# Designing a minibinder against FMN reductase

A tryptophan, with its broad indole ring, is the landmark of this site on the FMN reductase from Solirubrobacterales. A leucine and a phenylalanine extend the nonpolar patch around it, and acidic side chains lie nearby. The binder is a helical protein of 66 residues. All structures and binding effects described here come from computation rather than measurement.

Target sequence: MRVLGLAGSLRAGSHSARLLALAGSALPAGAELVTWSRLGELPLYDPDVDARETHPVVESLRDAIREADALVIVTPEYNASVSGVLKNAIDWASRPRATTALQSKPVAVVSQSPGQFGGLWAADDLKRILKITGARPLEEAVSVAQIDTVLPDGAPALQDEELHDALVAQLAALVEAAQTATVAA

Starting binder: LDELEKQIESTNSLKTLRKLRKIIIKMMFKLMVKMHNGKASKEDYKKMKELFRLAYMAQRKMRKLR

Here is the predicted structure of the unmutated complex.
């Protein structure tokens, strides 16, 4: 089983990227994380460009999503929403609408912030965004509050057992959702 | 807030729980704007913490009912 990971940051050592890597380690046996990390190479979404041409980085993203059985998306929270780079990637990946790569894809939503709410609004917004694209976000998101404390520089794991257990449970549910879709086909 | 908590505890409807969580998240957003603008009182911070607890409670119950 192939799970595609997107971290909504351009920085290689970002909390979102590190949290995504931890999600990969928390996947059940038989599932593996494949990370797509080229958000900064995407042009800004432009329907005129999309209509005229095939962009190699855009098609790389769409193909990665098509080939995946499920997605894990980690977002920071900026202005009570997802990062701009993540939204741009979703805008590209959702098109063309009739054949969207996102159709029926189970998605685990993870948010994080330095504050006490862990990106709660970004997580809710991302679920809403994904639903309209035809994806199937899991009802329960994992929101990681106080990310500087829970995942300090150099820490190899979340410094909070309850958050770790929530992430493990979410990923088990993700794999179950992907397996159910595969069998029913 | 006590009334919201009672409604979450008493319902077994996923539809109702989703609506209650939406209401709570809206209330939290209004407080977040107040906090961002430096206008939130100590009581506002306490209310925000309680609203977050209620939102989490609703989400957990929806998972159990699924």
């Amino acid at each position: 089983m192939r799970v595609l990971g997107l971290a909504g940051s351009l920085r290689a050592g970002s909390h979102s990227a590190r949290l995504l890597a931890l999600a990969g380690s928390a996947l059940p046996a038989g599932a593996e994380l494949v990370t797509w990390s080229r958000l900064g190479e995407l042009p800004l979404y432009d329907p005129d460009v999309d209509a005229r041409e095939t962009h190699p980085v855009v098609e790389s993203l769409r193909d990665a999503i098509r080939e995946a059985d499920a997605l894990v998306i980690v977002t920071p929270e900026y202005n009570a929403s997802v990062s701009g780079v993540l939204k741009n990637a979703i805008d590209w990946a959702s098109r063309p609408r009739a054949t969207t790569a996102l159709q029926s894809k189970p998605v685990a939503v993870v948010s994080q912030s330095p504050g006490q709410f862990g990106g709660l609004w970004a997580a809710d917004d991302l679920k809403r965004i994904l639903k309209i694209t035809g994806a199937r976000p899991l009802e329960e998101a994992v929101s990681v509050a106080q990310i500087d404390t829970v995942l300090p520089d150099g820490a190899p794991a979340l410094q909070d057992e309850e958050l770790h257990d929530a992430l493990v449970a979410q990923l088990a549910a993700l794999v179950e959702a992907a397996q159910t879709a595969t069998v029913a086909a | 807030l006590d009334e919201l908590e009672k409604q979450i505890e008493s319902t077994n409807s996923l539809k109702t729980l989703r609506k209650l969580r939406k209401i709570i998240i809206k209330m939290m957003f209004k407080l977040m704007v107040k906090m961002h603008n430096g206008k939130a009182s100590k009581e506002d911070y306490k209310k925000m913490k309680e609203l977050f607890r209620l939102a989490y409670m609703a989400q957990r119950k929806m998972r159990k009912l699924r």

Initially, the binder's Ile25, Met28, Phe29 and Met32 (second helix) and Met48 and Phe52 (third helix) cover the target's Ala80, Phe117, Leu120 and Trp121. Binder Arg18, Arg21 and Arg63 form salt bridges with target Glu139, Asp124 and Glu140, respectively. Each trial mutates the working design, the best binder so far, and is compared with it.

## Trial 1: F52L

Let's talk about F52L, which is predicted to help binding. The binder's Phe52 lies against target Phe117 and Leu120. Leucine keeps Phe117 and trades Leu120 for Gln116, suggesting that a smaller, branched side chain fits this edge of the patch better than a ring. F52L enters the working design.

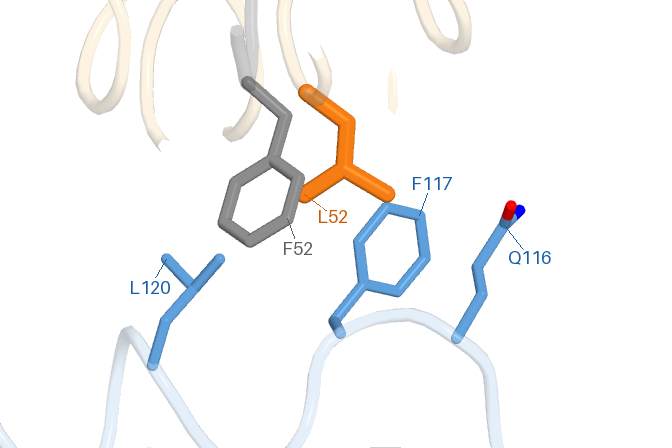
F52L beside target Gln116, Phe117 and Leu120, with the old side chain gray, the new one orange and target residues blue. In every panel, a dashed line is a polar contact in that particular model; the text goes by what most predictions agree on, which may be fewer bonds.

## Trial 2: I25V+L52V+Y56M

For the I25V+L52V+Y56M variant, computed affinity holds steady. Binder Val25 still reaches target Leu120 and Trp121, but Val52 loses Gln116, and Met56 gives up tyrosine's faint contact with Gln116 and Ala145. The target's Glu140 gains a salt bridge from binder Arg18 and loses one from Arg66. Gains and losses may cancel, and the working design stays as it is.

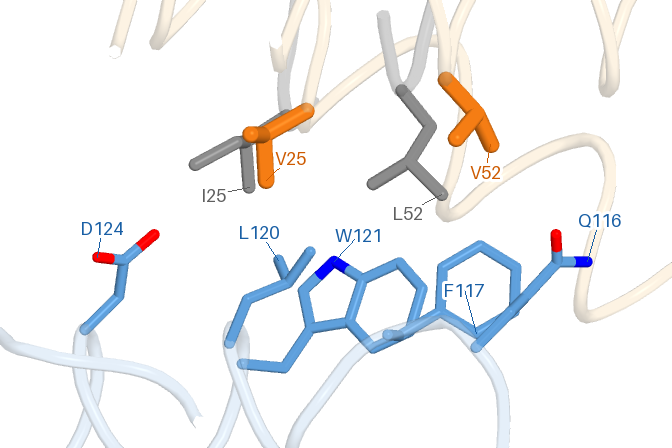
I25V and L52V near target Gln116, Phe117, Leu120, Trp121 and Asp124.

## Trial 3: R18H+M28F

On this prediction, R18H+M28F would make binding much weaker. In the working design, binder Arg18 rests against target Glu139 and Met28 against Phe117. The variant cannot be placed reliably, so its contacts are unknown. Histidine lacks arginine's reach and dependable charge, and a rigid ring may not fit where methionine bends. Neither mutation is kept.

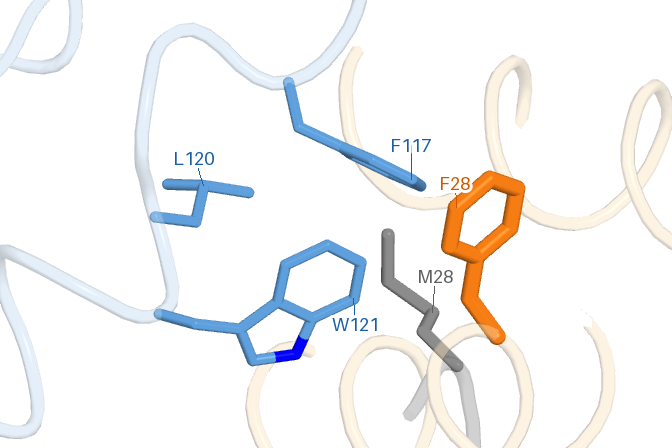
M28F with target Phe117, Leu120 and Trp121.

## Trial 4: R21V+Q59F+R66E

Next is R21V+Q59F+R66E, which is expected to hurt binding badly. It removes the salt bridges from binder Arg21 to target Asp124 and from Arg66 to Glu140. It also puts a ring at position 59, where glutamine only brushes Glu140 and Ala141. No dependable binding mode emerges, perhaps because acidic Glu140 now faces another acid. The variant is dropped.

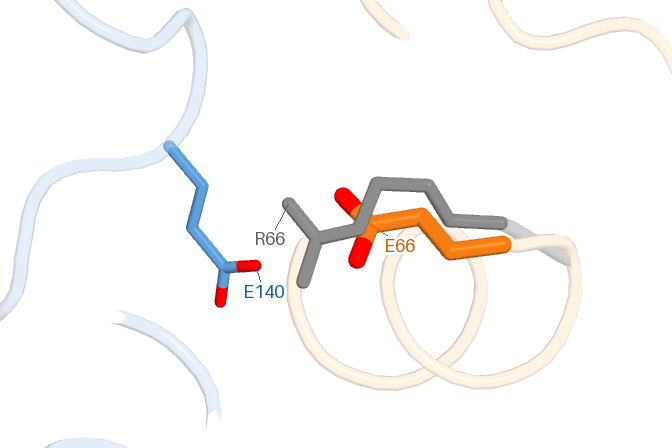
R66E near target Glu140, overlaid on the working design's pose.

## Trial 5: I25G+F29V+R63Y

For I25G+F29V+R63Y, predicted affinity falls sharply. Binder Ile25 and Phe29 both meet target Trp121 and also touch Leu120 and Ala80, respectively, while Arg63 lies against Ala166. The variant's position is uncertain. Glycine and valine plausibly leave the indole poorly covered, and glycine can loosen a helix, though the tyrosine may contribute too. Nothing carries forward.

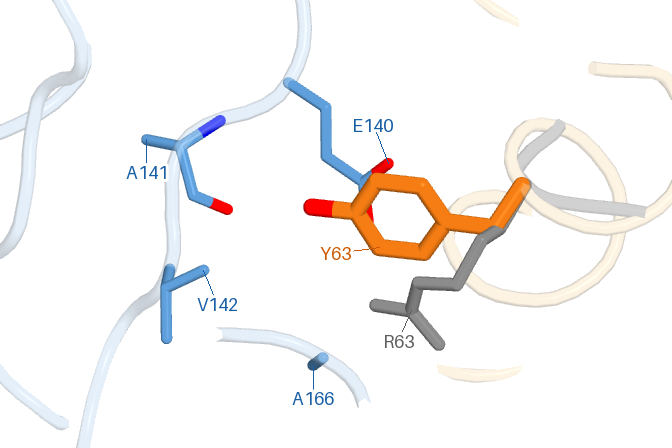
R63Y near target Glu140, Ala141, Val142 and Ala166, overlaid on the working design's pose.

## Trial 6: R18Q+R60I+R66Y

As modelled, R18Q+R60I+R66Y would weaken binding. Binder Gln18 still touches target Glu139, but Ile60 and Tyr66 lose the arginines' salt bridges to Glu162 and Glu140. Binder Met32 also slips off Phe117. Removing three positive charges beside an acidic surface is a likely cause, and the working design keeps them.

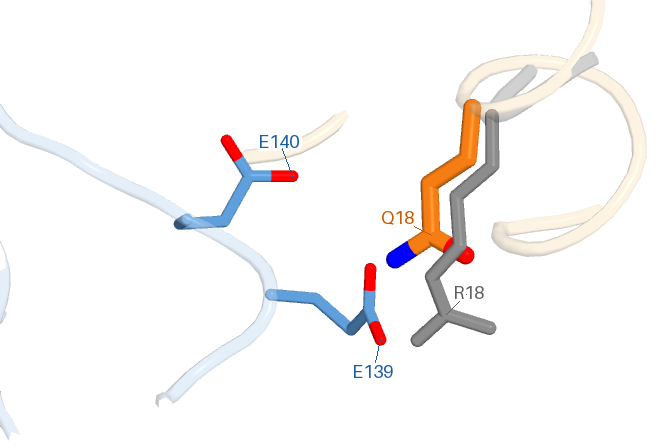
R18Q beside target Glu139 and Glu140.

## Trial 7: L52F+R66Q

Consider L52F+R66Q, which is predicted to hurt binding. The restored binder Phe52 touches target Phe117 but not Gln116, and Gln66 merely grazes Glu140 where arginine forms a salt bridge. A new hydrogen bond from binder Tyr56 to Glu162 appears not to compensate. The result agrees with trial 1's preference for leucine, and the pair is set aside.

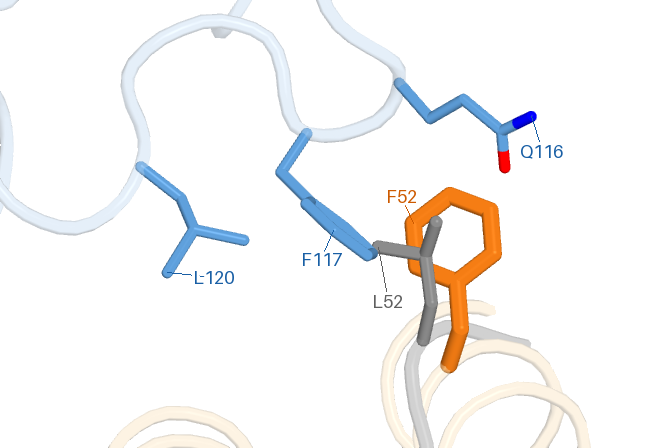
L52F with target Gln116, Phe117 and Leu120.

## Trial 8: R21M+M28V+R66K

For the R21M+M28V+R66K variant, computed affinity drops steeply. Methionine cannot reproduce binder Arg21's salt bridge to target Asp124, and valine may be too short to reach Phe117 as Met28 does. Lys66 at least retains the charge that pairs with Glu140. These remain inferences, since the variant has no reliable placement. It is discarded.

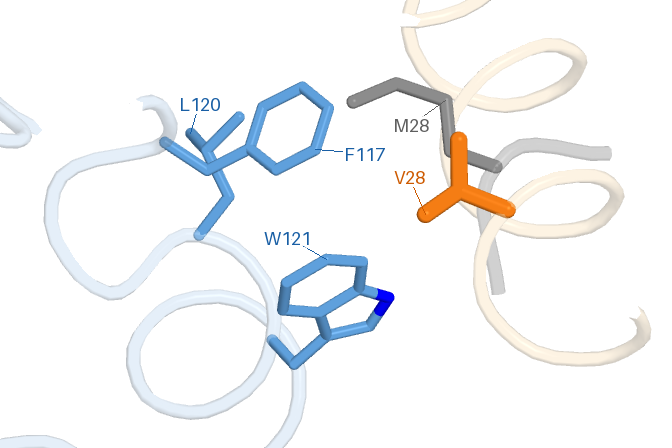
M28V near target Phe117, Leu120 and Trp121.

## Trial 9: M32K+Y56R

On this prediction, M32K+Y56R would make binding stronger. Binder Met32 touches target Phe117 and Trp121, and lysine keeps the Trp121 contact, as its long hydrocarbon stem can lie along a ring. Arg56 replaces tyrosine's glancing contacts with a hydrogen bond to the backbone of target Gln116. That bond may explain the gain, but neither mutation is tested alone. Both join the working design.

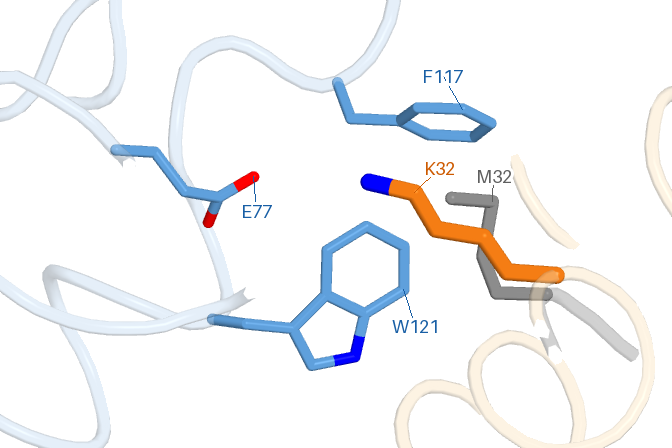
M32K with target Glu77, Phe117 and Trp121.

## Trial 10: A55V+M62I+R66Q

Now for A55V+M62I+R66Q, which is expected to help binding. Binder Ile62 settles against target Glu140, where methionine has no lasting contact, while position 55 stays clear of the target. Gln66 gives up its salt bridge to Glu140, but binder Arg21 switches from Asp124 to that glutamate. This exchange may be why the loss of Arg66 is tolerated here. All three mutations carry forward.

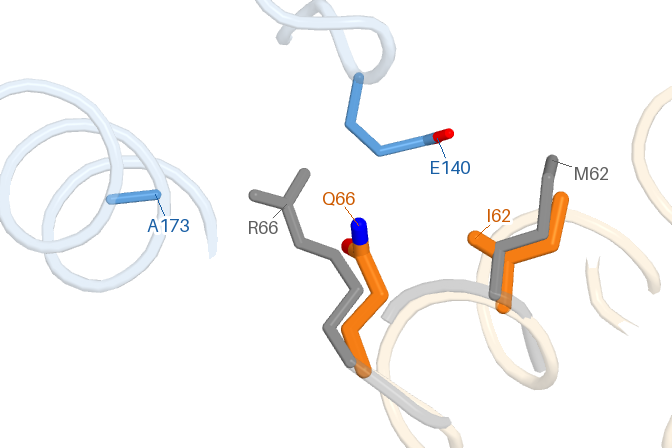
R66Q and M62I near target Glu140 and Ala173.

## Trial 11: R21Y+Q59H

For R21Y+Q59H, predicted affinity declines greatly. Binder Tyr21 only skims target Leu120, and His59 only skims Ala141, so Glu140 loses both Arg21's salt bridge and Gln59's hydrogen bond. Binder Lys22 and Ile25 pick up contacts with Asp124, but these apparently cannot replace the polar links to Glu140. The working design is unchanged.

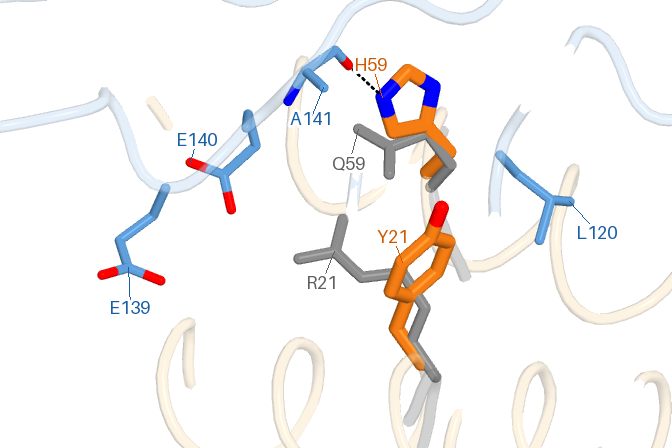
R21Y and Q59H with target Leu120, Glu139, Glu140 and Ala141.

## Trial 12: R21Y+I25M+M28V

As computed, R21Y+I25M+M28V would make binding far weaker. It removes binder Arg21's salt bridge to Glu140 while reshaping Ile25, which meets target Leu120 and Trp121, and Met28, which meets Phe117. No trustworthy arrangement is found. Disturbing charge pairing and nonpolar fit together may be too much, and none of the mutations is retained.

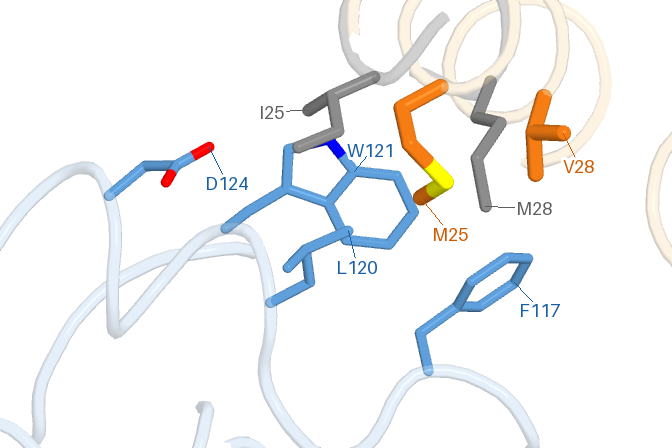
I25M and M28V near target Phe117, Leu120, Trp121 and Asp124.

## Trial 13: R21M+F29R

Take R21M+F29R, which is predicted to hurt binding severely. Binder position 21 loses the charge that pairs with target Glu140, and a charged side chain replaces the Phe29 ring against Ala80 and Trp121. The variant's placement is unresolved, but both changes look poorly matched to their surroundings. It goes no further.

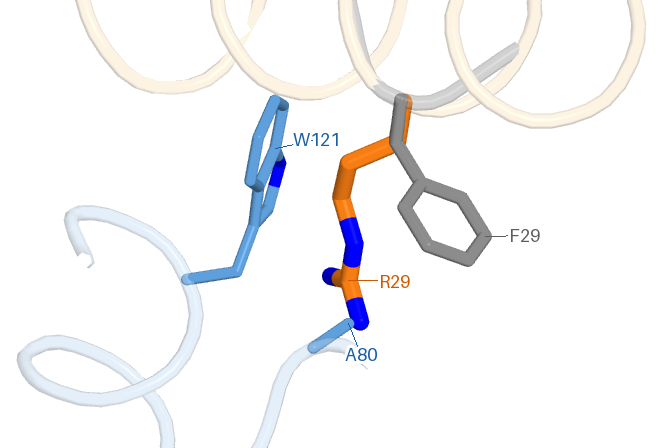
F29R near target Ala80 and Trp121, overlaid on the working design's pose.

## Trial 14: L14I+H36N+L54M

For the L14I+H36N+L54M variant, modelled affinity improves. Positions 14 and 36 in the binder's second helix and 54 in its third make no persistent contact with the target, before or after, so the contacts do not explain the gain. All three enter the working design.

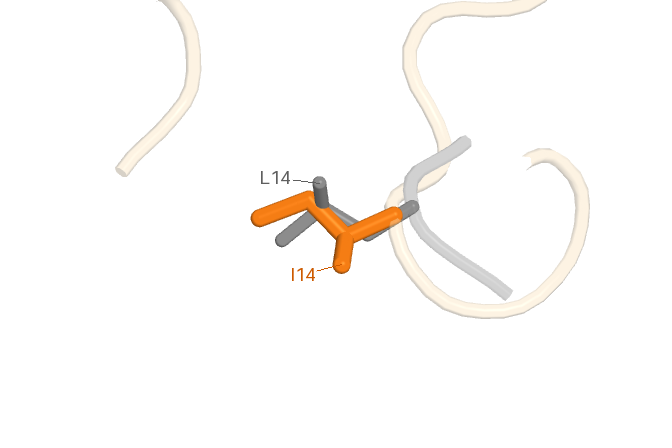
L14I, with no target residue close enough to be drawn.

## Trial 15: K32N+L52V

On this prediction, K32N+L52V would make binding weaker. Binder Lys32 by now touches both target Phe117 and Trp121, and so does asparagine, though it is shorter and uncharged. Val52 keeps Phe117 but loses Gln116. Because L52V also appears in the neutral trial 2, it cannot simply be blamed. Neither mutation is adopted.

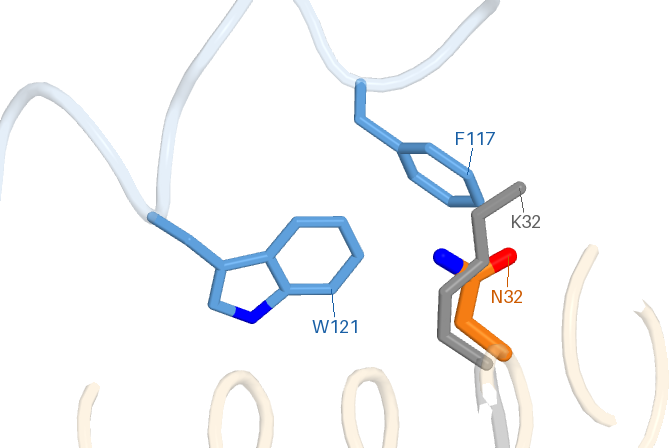
K32N beside target Phe117 and Trp121.

## Trial 16: R18L+F29W+I62A

Let's look at R18L+F29W+I62A, which is expected to hurt binding. Binder Trp29 keeps phenylalanine's contacts with target Ala80 and Trp121, although Ile25 loses its backbone hydrogen bond to Trp121. Leu18 still touches Glu139 but cannot form a salt bridge with Glu140, Ala62 no longer reaches Glu140, and Arg21 returns to Asp124. The weakened hold on Glu140 is a plausible cause, and the variant is not kept.

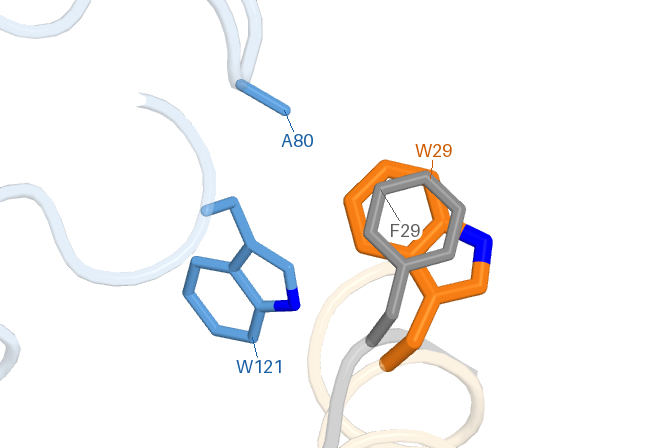
F29W with target Ala80 and Trp121.

## The final design

The best design is the one from trial 14, carrying L14I+M32K+H36N+F52L+L54M+A55V+Y56R+M62I+R66Q. It is predicted to bind far better than the starting binder, and its interface is modelled with confidence.

Final binder: LDELEKQIESTNSIKTLRKLRKIIIKMMFKLKVKMNNGKASKEDYKKMKELLRMVRMAQRKIRKLQ

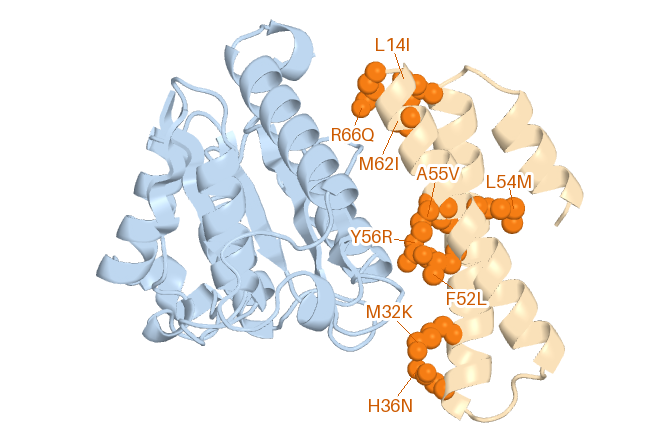
The final complex, with the target pale blue, the binder pale orange and side chains that differ from the start as orange spheres.

## What this target wants

The predictions favor close nonpolar cover over the target's Phe117, Leu120 and Trp121. The binder supplies it with a branched side chain at 25, methionines at 28 and 48, phenylalanine at 29 and the stem of lysine at 32. Leucine is preferred to phenylalanine at 52, the only preference tested in isolation.

Around that patch, they favor long, positive side chains. Binder Arg18 and Arg21 pair with target Glu140, Arg60 pairs with Glu162, and Arg56 hydrogen-bonds to the Gln116 backbone. Ile62 adds contact with Glu140, and in this setting position 66 can do without its charge.

The changes to avoid are replacing Arg21 or Met28, putting a small or charged residue at 29, and stripping partners from Glu140. Every variant lacking Arg21 or Met28 is predicted to bind far worse, and those lacking Arg18 also lose ground, although each carries other mutations that may share the responsibility.